The surface this antibody Fv covers on the high-potential iron-sulfur protein from Pseudomonadota is mostly loops, bordered by a short helical stretch and some strand. It mixes hydrophobic side chains with polar and charged ones.

Target sequence: MVSRRNFVKLAAVSASVPLLGQVSLSASAAEKVPADDPAALSLKYVEVASDATRTDKGGVAGADQICGNCRFYADSDTPDWGGCVLFQNRLVAKGGWCVGWVPAT

Starting Fv: VH: EVQLVQSGAEVKKPGESLKISCKASGYDLDELWLGWVRQMPGKGLEWMGIIQLVDGSARYSPSFQGQVTISADKSISTAYLQWSSLKASDTAMYYCARFDFGRVAFDYWGQGTLVTVSS VL: DIQMTQSPSSLSASVGDRVTITCQASQDIRDFLNWYQQKPGKAPKLLIYDASKLQTGVPSRFSGSGSGTDFTLTISSLQPEDIATYYCQQMYDGPRYTFGQGTKVEIK

Here is the predicted structure of the unmutated complex.
Amino acid sequence: MVSRRNFVKLAAVSASVPLLGQVSLSASAAEKVPADDPAALSLKYVEVASDATRTDKGGVAGADQICGNCRFYADSDTPDWGGCVLFQNRLVAKGGWCVGWVPAT
Amino acid sequence: EVQLVQSGAEVKKPGESLKISCKASGYDLDELWLGWVRQMPGKGLEWMGIIQLVDGSARYSPSFQGQVTISADKSISTAYLQWSSLKASDTAMYYCARFDFGRVAFDYWGQGTLVTVSS
Amino acid sequence: DIQMTQSPSSLSASVGDRVTITCQASQDIRDFLNWYQQKPGKAPKLLIYDASKLQTGVPSRFSGSGSGTDFTLTISSLQPEDIATYYCQQMYDGPRYTFGQGTKVEIK
Repeated sequence: MVSRRNFVKLAAVSASVPLLGQVSLSASAAEKVPADDPAALSLKYVEVASDATRTDKGGVAGADQICGNCRFYADSDTPDWGGCVLFQNRLVAKGGWCVGWVPAT
Repeated sequence: EVQLVQSGAEVKKPGESLKISCKASGYDLDELWLGWVRQMPGKGLEWMGIIQLVDGSARYSPSFQGQVTISADKSISTAYLQWSSLKASDTAMYYCARFDFGRVAFDYWGQGTLVTVSS
Repeated sequence: DIQMTQSPSSLSASVGDRVTITCQASQDIRDFLNWYQQKPGKAPKLLIYDASKLQTGVPSRFSGSGSGTDFTLTISSLQPEDIATYYCQQMYDGPRYTFGQGTKVEIK
């Protein structure tokens, strides 16, 4: 469920490209976490961090906490969006936040 | 502190149904994710799936999708693992464990429920 | 699925020995790796999270290292109470939080 479900290889023409066949070149781009996603609702995920009440944590003021400086965030090819481990590596807004936030350190 | 107490051991015959439980107690249970792990006799740990108690959303390992049902009753902080028709190969110890977001780990484990399925 | 391969499958060592257990992931999982200890007849217990961070209450003779695909659990001085099976678990590809097959540690 969480991985790139559709590791659908792009249409394999007769070209032999051995290593690219093992790389996940699936046609599925990582999906953005929808607002009604059950995990997003449970973790109180917001795409704009200032929409949440955020308390100080891990030496970082609540007002400074965003997905972009979270332990679980990794940059993606989509500007201002990155993968989040808590959402099966689906995309979250870099300026967003959820209750699972932990400093990247 | 979180405690996970599982239902008692079960002895069943093939074809029977079974529902085992994992009751959570302790602080801050509204954000509780509980996982289920199988351990067949003499074998290692196998990941089965996870559930959010608050809304009952379950997500399964591919090898267990359609083989078991994971459910929850949030009013009593309890998750369930359920078979509609047991097989002898379901004989195993079953653990529940709490997902800790801060550590990205399963930090509290239930005592286990031994399920024995034999004719 | 991300496959997790532990080595060795079992080992015997003397009290006081340094014990090393390895875990290899089939793909890069960064540092999203945990180690668990399971004593005979007991539930697993978290030892190490984030590849190298020691869980509260775990003796300091346990340590973890590695990132990417290769990880190591070390017991600096084996004690009799460390008889157990040790499991790694990747946390990168949720909800498919796969375990290694386990490493059984015994005292000779």

All structures here are computed, and each verdict on binding comes from a prediction rather than a measurement. Binder residues are marked VH or VL and numbered sequentially along each chain; unmarked residues belong to the target. Each round modifies the parent, the best design up to that point.

## Round 1: VL 95

What happens when VL P95F puts an aromatic ring into CDR-L3?

Result: The variant is predicted to bind much more tightly and becomes the parent. The proline rested against Q88, whereas phenylalanine reaches L86, a natural hydrophobic partner. The Fv shifts, VH F99 leaves L86, and VH Q52, D55 and S57 form hydrogen bonds with S42. The benefit may owe as much to this reseating as to the ring's own contact.

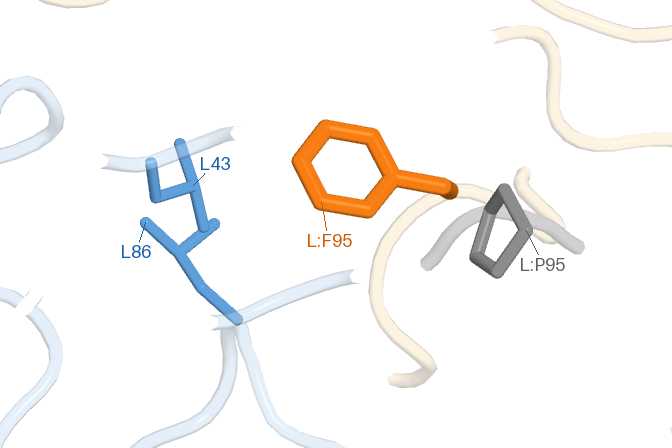
VL P95F with target L43 and L86, showing the old side chain in gray, the new one in orange and the target's residues in blue. These views use one predicted model apiece and draw its polar contacts as dashes; the text follows the consensus of the predictions, so the two can differ.

## Round 2: VL 92

How does VL Y92R, also in CDR-L3, fare?

Result: Predicted binding is weaker. Tyrosine lay against V85 and N89 and hydrogen-bonded to N89. Arginine bonds to the backbone of R71 instead, and the shifted pose loses the salt bridge from VL D31 to R71. New contacts, including a hydrogen bond from VH R59 to S42, apparently fail to compensate.

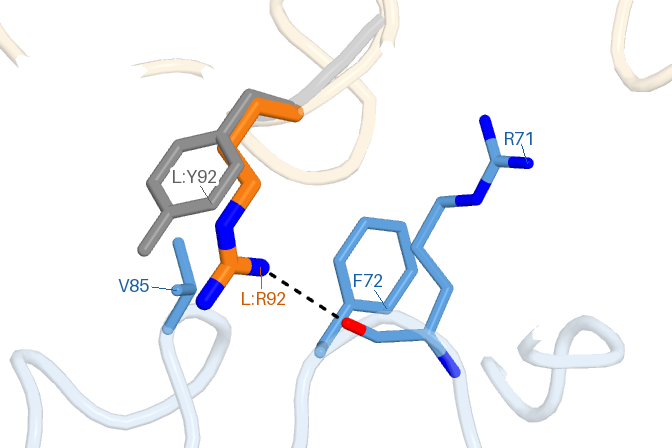
VL Y92R with target R71, F72 and V85.

## Round 3: VH 31 and 104

What comes of VH E31Y/V104I, in CDR-H1 and CDR-H3?

Result: The pair is predicted to bind much more weakly. Glutamate only grazed V99, while tyrosine packs against V99 and K44 and hydrogen-bonds to K44. Isoleucine meets F72 just as valine did. Yet VH Q52 and D55 lose their bonds to S42, so either larger side chain may disturb the fit of CDR-H2.

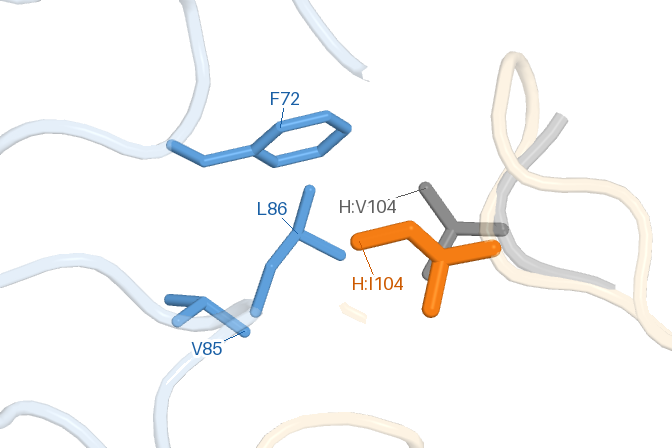
VH V104I with target F72, V85 and L86.

## Round 4: VH 52

What does VH Q52V do in CDR-H2?

Result: This variant is expected to bind more weakly. Glutamine leaned on S42 and hydrogen-bonded to its backbone. Valine, short and nonpolar, makes no lasting contact with the target, and VH D55 also lets go of S42. The position seems to need enough reach to engage the helical stretch.

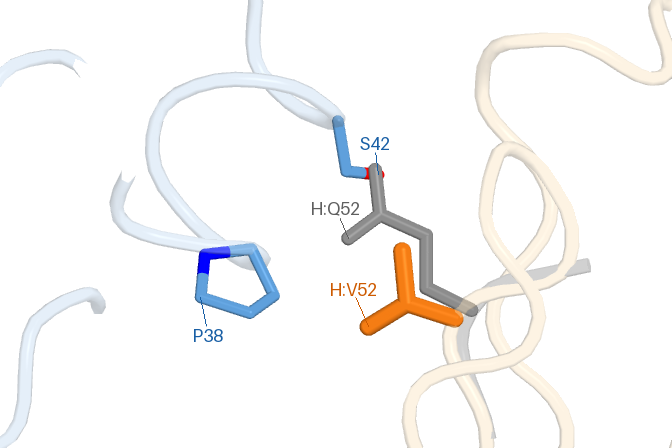
VH Q52V with target P38 and S42.

## Round 5: VL 92

How does an acidic side chain, VL Y92D, compare with the parent?

Result: Binding is predicted to be far weaker. Aspartate merely brushes F72 and V85, giving up tyrosine's packing and its bond to N89. As the pose moves, VL F32 leaves F72 and VL G94 loses its backbone bond with V85. A short, charged group is probably a poor cover for this hydrophobic patch.

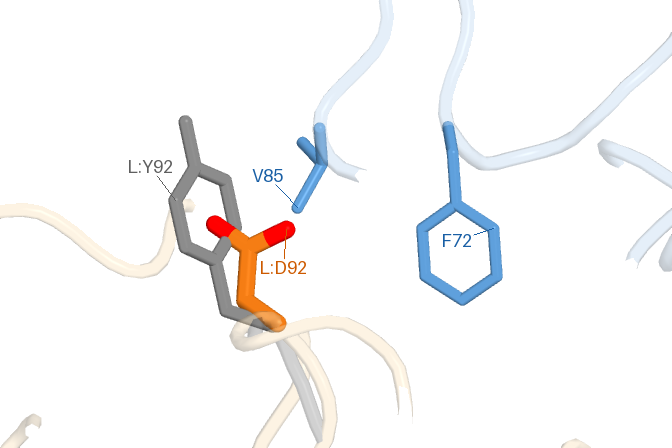
VL Y92D with target F72 and V85.

## Round 6: VH 101 and VL 92

What follows from VH F101S/VL Y92Q, one substitution in each CDR3?

Result: The design is predicted to bind far more weakly. In the parent, VH F101 lies on G100 and VL Y92 on V85 and N89. With both rings replaced by smaller polar groups, no reliable pose emerges. Lost packing is a plausible cause, though neither substitution can be singled out.

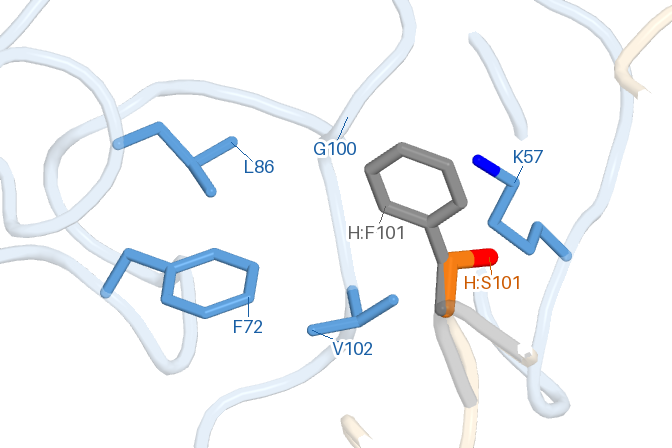
VH F101S with target K57, F72, L86, G100 and V102.

## Round 7: VL 31 and 94

What is the effect of VL D31W/G94S, in CDR-L1 and CDR-L3?

Result: Computed binding is much weaker. Tryptophan packs against R71 but cannot supply aspartate's salt bridge. Glycine's backbone bonded to V85 and Q88, whereas serine bonds to the backbone of L86. The Fv shifts, and VH Q52 and D55 lose their bonds to S42. Either the missing charge or the altered loop could be responsible.

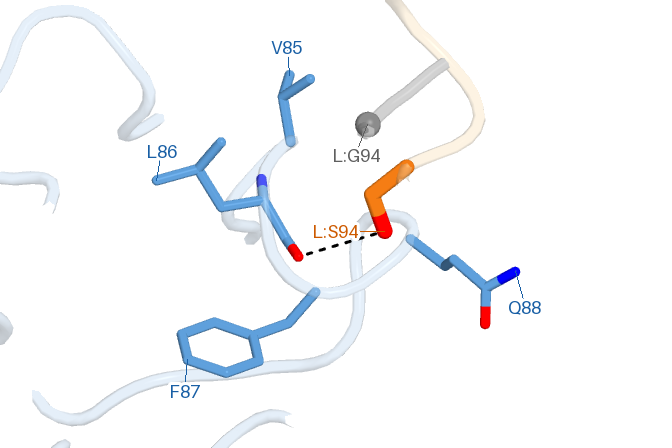
VL G94S with target V85, L86, F87 and Q88.

## Round 8: VL 31 and 94

How do the same positions respond to VL D31A/G94D?

Result: This pair is also predicted to bind much more weakly, and its placement is too uncertain to read contacts from. Alanine removes a charged partner for R71, and aspartate adds bulk and charge where glycine's backbone met V85 and Q88. Both rounds change the two positions together, so their roles remain entangled.

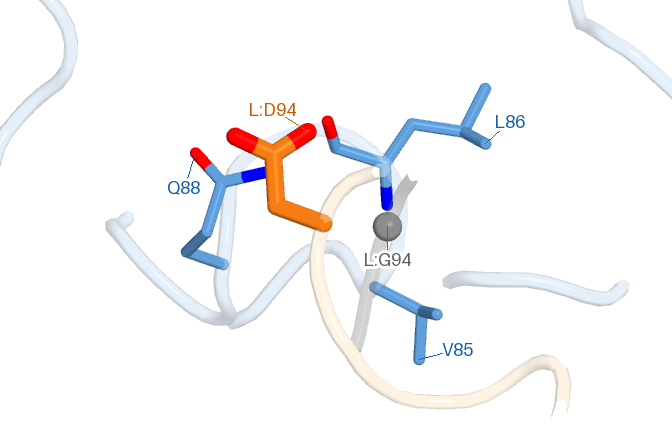
VL G94D with target V85, L86 and Q88.

## Round 9: VH 52 and VL 32

What about VH Q52E/VL F32Y, two chemically modest substitutions?

Result: The variant is expected to bind far more weakly, with no dependable pose. Glutamate lacks the hydrogen-bond donor that glutamine can offer the S42 backbone. Tyrosine adds a hydroxyl to a CDR-L1 ring nestled among R71, F72 and V85. Either could upset the fit despite the similar shapes.

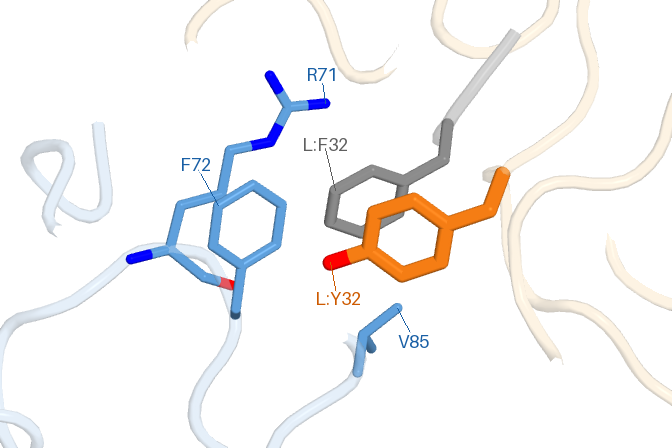
VL F32Y with target R71, F72 and V85.

## Round 10: VH 52 and VL 92

Where does VH Q52F/VL Y92K leave the design?

Result: It is predicted to bind about as tightly as the parent, which stays in place. Phenylalanine trades glutamine's bond to S42 for packing on P38 and A39. Lysine gives up tyrosine's packing but bonds to N89 through its backbone. In the shifted pose, VH D55 and S57 release S42, while VH W33 bonds to it and VH E31 forms a salt bridge with K44. Gains and losses appear to cancel.

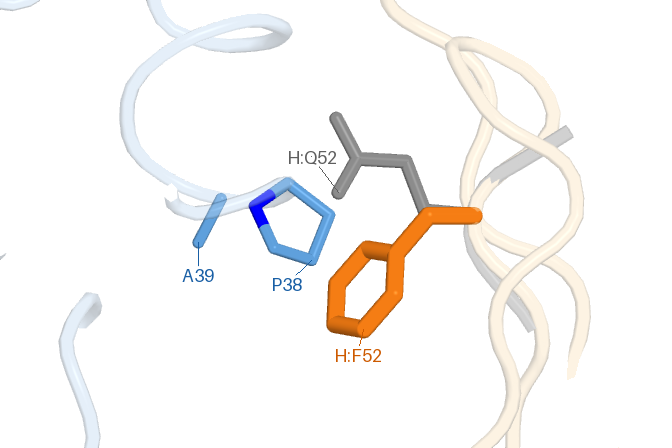
VH Q52F with target P38 and A39.

## Round 11: VL 95

What does the added hydroxyl of VL F95Y do?

Result: It makes predicted binding much weaker. The ring now packs on Q88, as the original proline did, instead of L86. VH Q52 gains a hydrogen bond to S42, but VH D55 loses its own. The hydroxyl may be hard to bury near the leucine, and across all three residues tried here, reaching L86 goes with the best prediction.

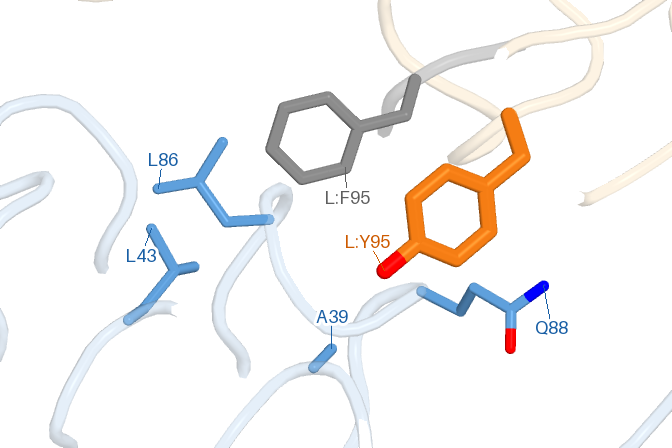
VL F95Y with target A39, L43, L86 and Q88.

## Round 12: VH 55 and 101

How do the aliphatic side chains of VH D55L/F101I perform?

Result: The variant is predicted to bind more weakly. Leucine touches S42 but cannot reproduce aspartate's hydrogen bond, and VH Q52 and S57 lose theirs too. Isoleucine keeps the contact with G100 and adds L43, which VH W33 leaves. VL K53 also comes close to the like-charged R71. The lost polar contacts are a possible cause, but neither substitution is tested alone.

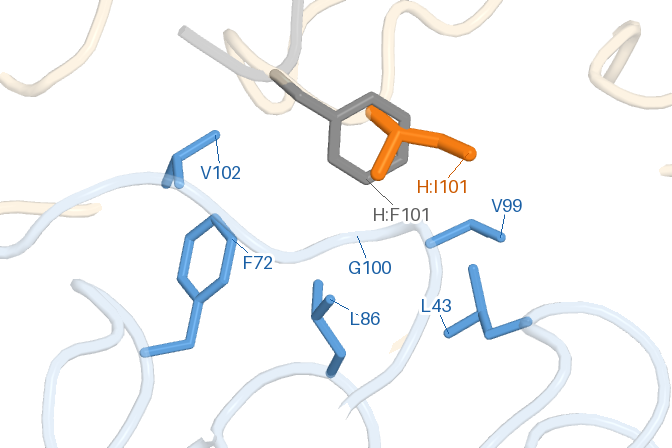
VH F101I with target L43, F72, L86, V99, G100 and V102.

## Round 13: VL 32 and 50

What happens with VL F32V/D50E, in CDR-L1 and CDR-L2?

Result: Modelled binding is far weaker. The parent's phenylalanine packed on R71, F72 and V85, and its aspartate formed a salt bridge with R71. Both replacements end up against P38 in a different pose altogether. Keeping the negative charge is evidently not enough when the acid lengthens and the ring disappears.

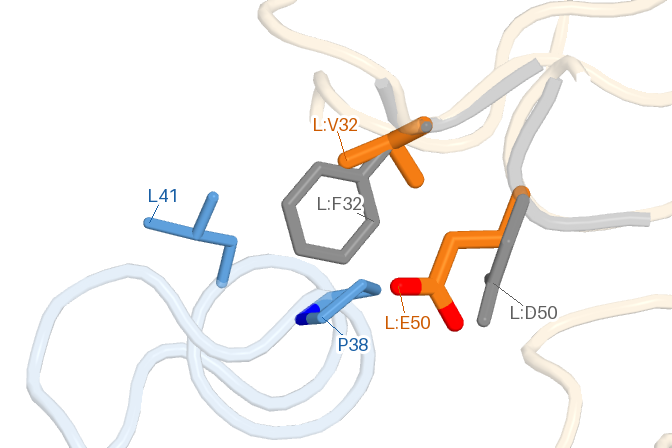
VL F32V/D50E with target P38 and L41.

## Round 14: VH 59 and VL 92

How does VH R59K/VL Y92I compare?

Result: The pair is expected to bind much more weakly. In CDR-H2, arginine packed on A39, while lysine only skims S42. Isoleucine keeps V85 but loses N89. The Fv shifts, and VH Q52, D55 and S57 all lose their bonds to S42. Either substitution could drive that movement.

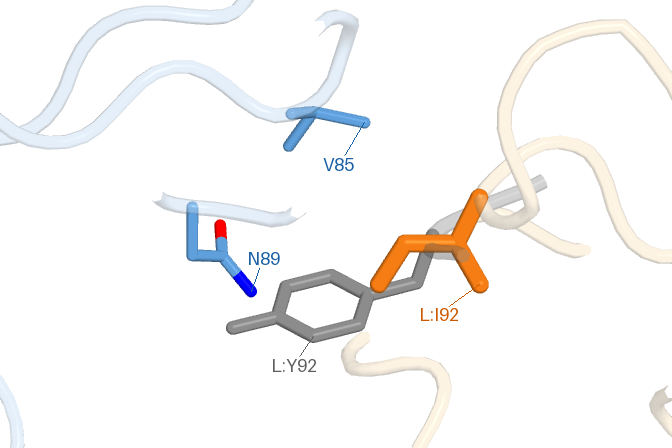
VL Y92I with target V85 and N89.

## Round 15: VH 54 and 104

What does VH V54P/V104A bring to CDR-H2 and CDR-H3?

Result: The design is predicted to bind more tightly and takes over as parent. Neither residue at VH 54 holds a contact with the target, and alanine still meets F72. VH D55 now packs on S42, and VL Y92 gains a backbone bond to N89. Proline may steady its loop, or alanine may allow a closer fit; this round cannot separate the two.

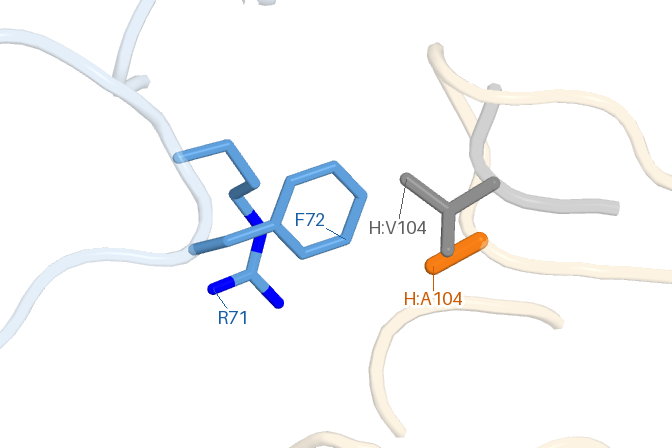
VH V104A with target R71 and F72.

## Round 16: VH 105, VL 93 and VL 97

What is the outcome of VH A105G/VL D93N/VL Y97F, spread over both CDR3 loops?

Result: Predicted binding is tighter, and all three substitutions carry forward. VH 105 and VL 97 make no sustained target contact before or after. Asparagine at VL 93 grazes Q88, as aspartate did, and also V85. Meanwhile VH F101 gains packing on F72 and L86, although VH D55 stops packing on S42 and VL G94 loses its bond to Q88. The benefit looks indirect, perhaps from the loops settling differently.

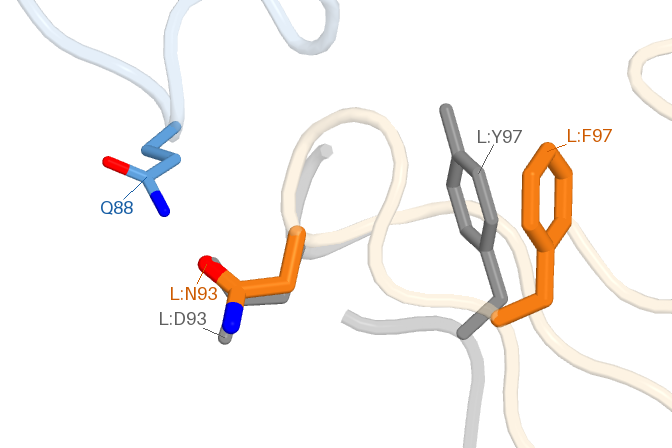
VL D93N/Y97F with target Q88.

## Round 17: VH 59

What does VH R59Y change?

Result: Predicted binding is essentially unchanged, so the parent stays. By now arginine only brushes A39, S42 and L43, and tyrosine is similarly loose against P38, A39 and S42. Such a peripheral position probably depends little on charge.

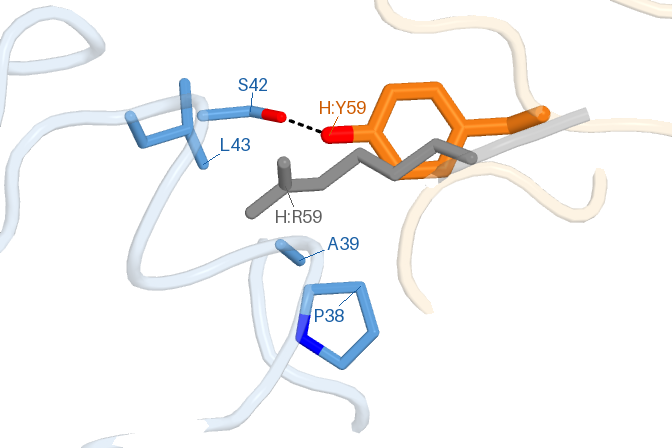
VH R59Y with target P38, A39, S42 and L43.

## Round 18: VH 33

How does the smaller side chain of VH W33V fare in CDR-H1?

Result: The variant is expected to bind about as well as the parent and is not adopted. Tryptophan packed on L43, while valine has no lasting contact. VH E31 gains a salt bridge with K44 and packing on V99, and VH D55 packs on S42, which may offset the loss.

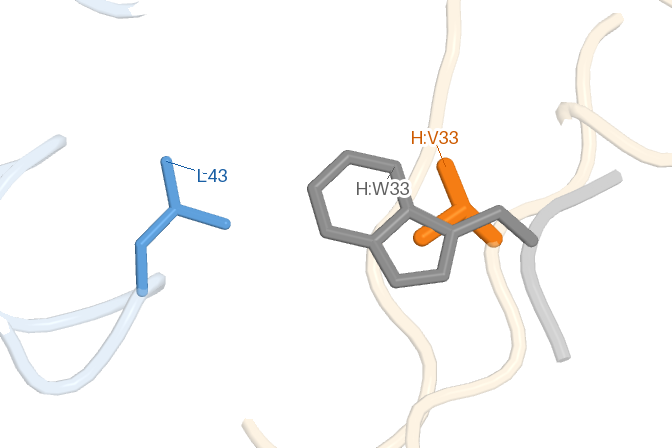
VH W33V with target L43.

## What the target wants

The best design comes from round 16 and is predicted to bind much more tightly than the start, with a confidently modelled interface. It carries VH V54P/V104A/A105G and VL D93N/P95F/Y97F.

Final Fv: VH: EVQLVQSGAEVKKPGESLKISCKASGYDLDELWLGWVRQMPGKGLEWMGIIQLPDGSARYSPSFQGQVTISADKSISTAYLQWSSLKASDTAMYYCARFDFGRAGFDYWGQGTLVTVSS VL: DIQMTQSPSSLSASVGDRVTITCQASQDIRDFLNWYQQKPGKAPKLLIYDASKLQTGVPSRFSGSGSGTDFTLTISSLQPEDIATYYCQQMYNGFRFTFGQGTKVEIK

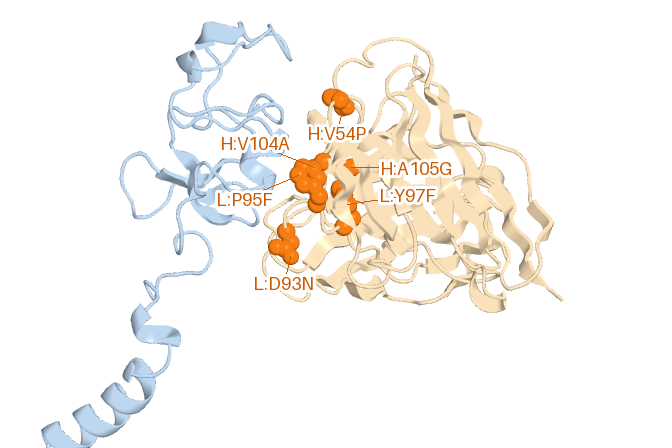
The whole final complex, with the target in pale blue, the binder in pale orange and side chains that differ from the start as orange spheres.

The predictions favor aromatic cover for the hydrophobic patch. The clearest case is phenylalanine at VL 95 against L86, where proline and tyrosine both do much worse. VH F101 spans L43, F72, L86 and G100, VL F32 meets R71, F72 and V85, and VL Y92 covers V85 and N89.

Around this patch, the favored design places the short acids VL D31 and D50 beside R71, and glycine at VL 94, whose backbone bonds with V85. VH Q52, D55 and S57 offer hydrogen bonds to S42, though round 10 suggests that other contacts can stand in. Alanine suffices at VH 104, while VH 33 and 59 show some tolerance. Much of this evidence comes from combined substitutions, so it supports the arrangement more firmly than any one residue.

The predictions argue against a hydroxyl on the VL 95 ring, arginine or aspartate at VL 92, and valine at VH 52. They also discourage combinations that strip away the aromatic rings or the acids facing R71, even when a new contact appears in exchange.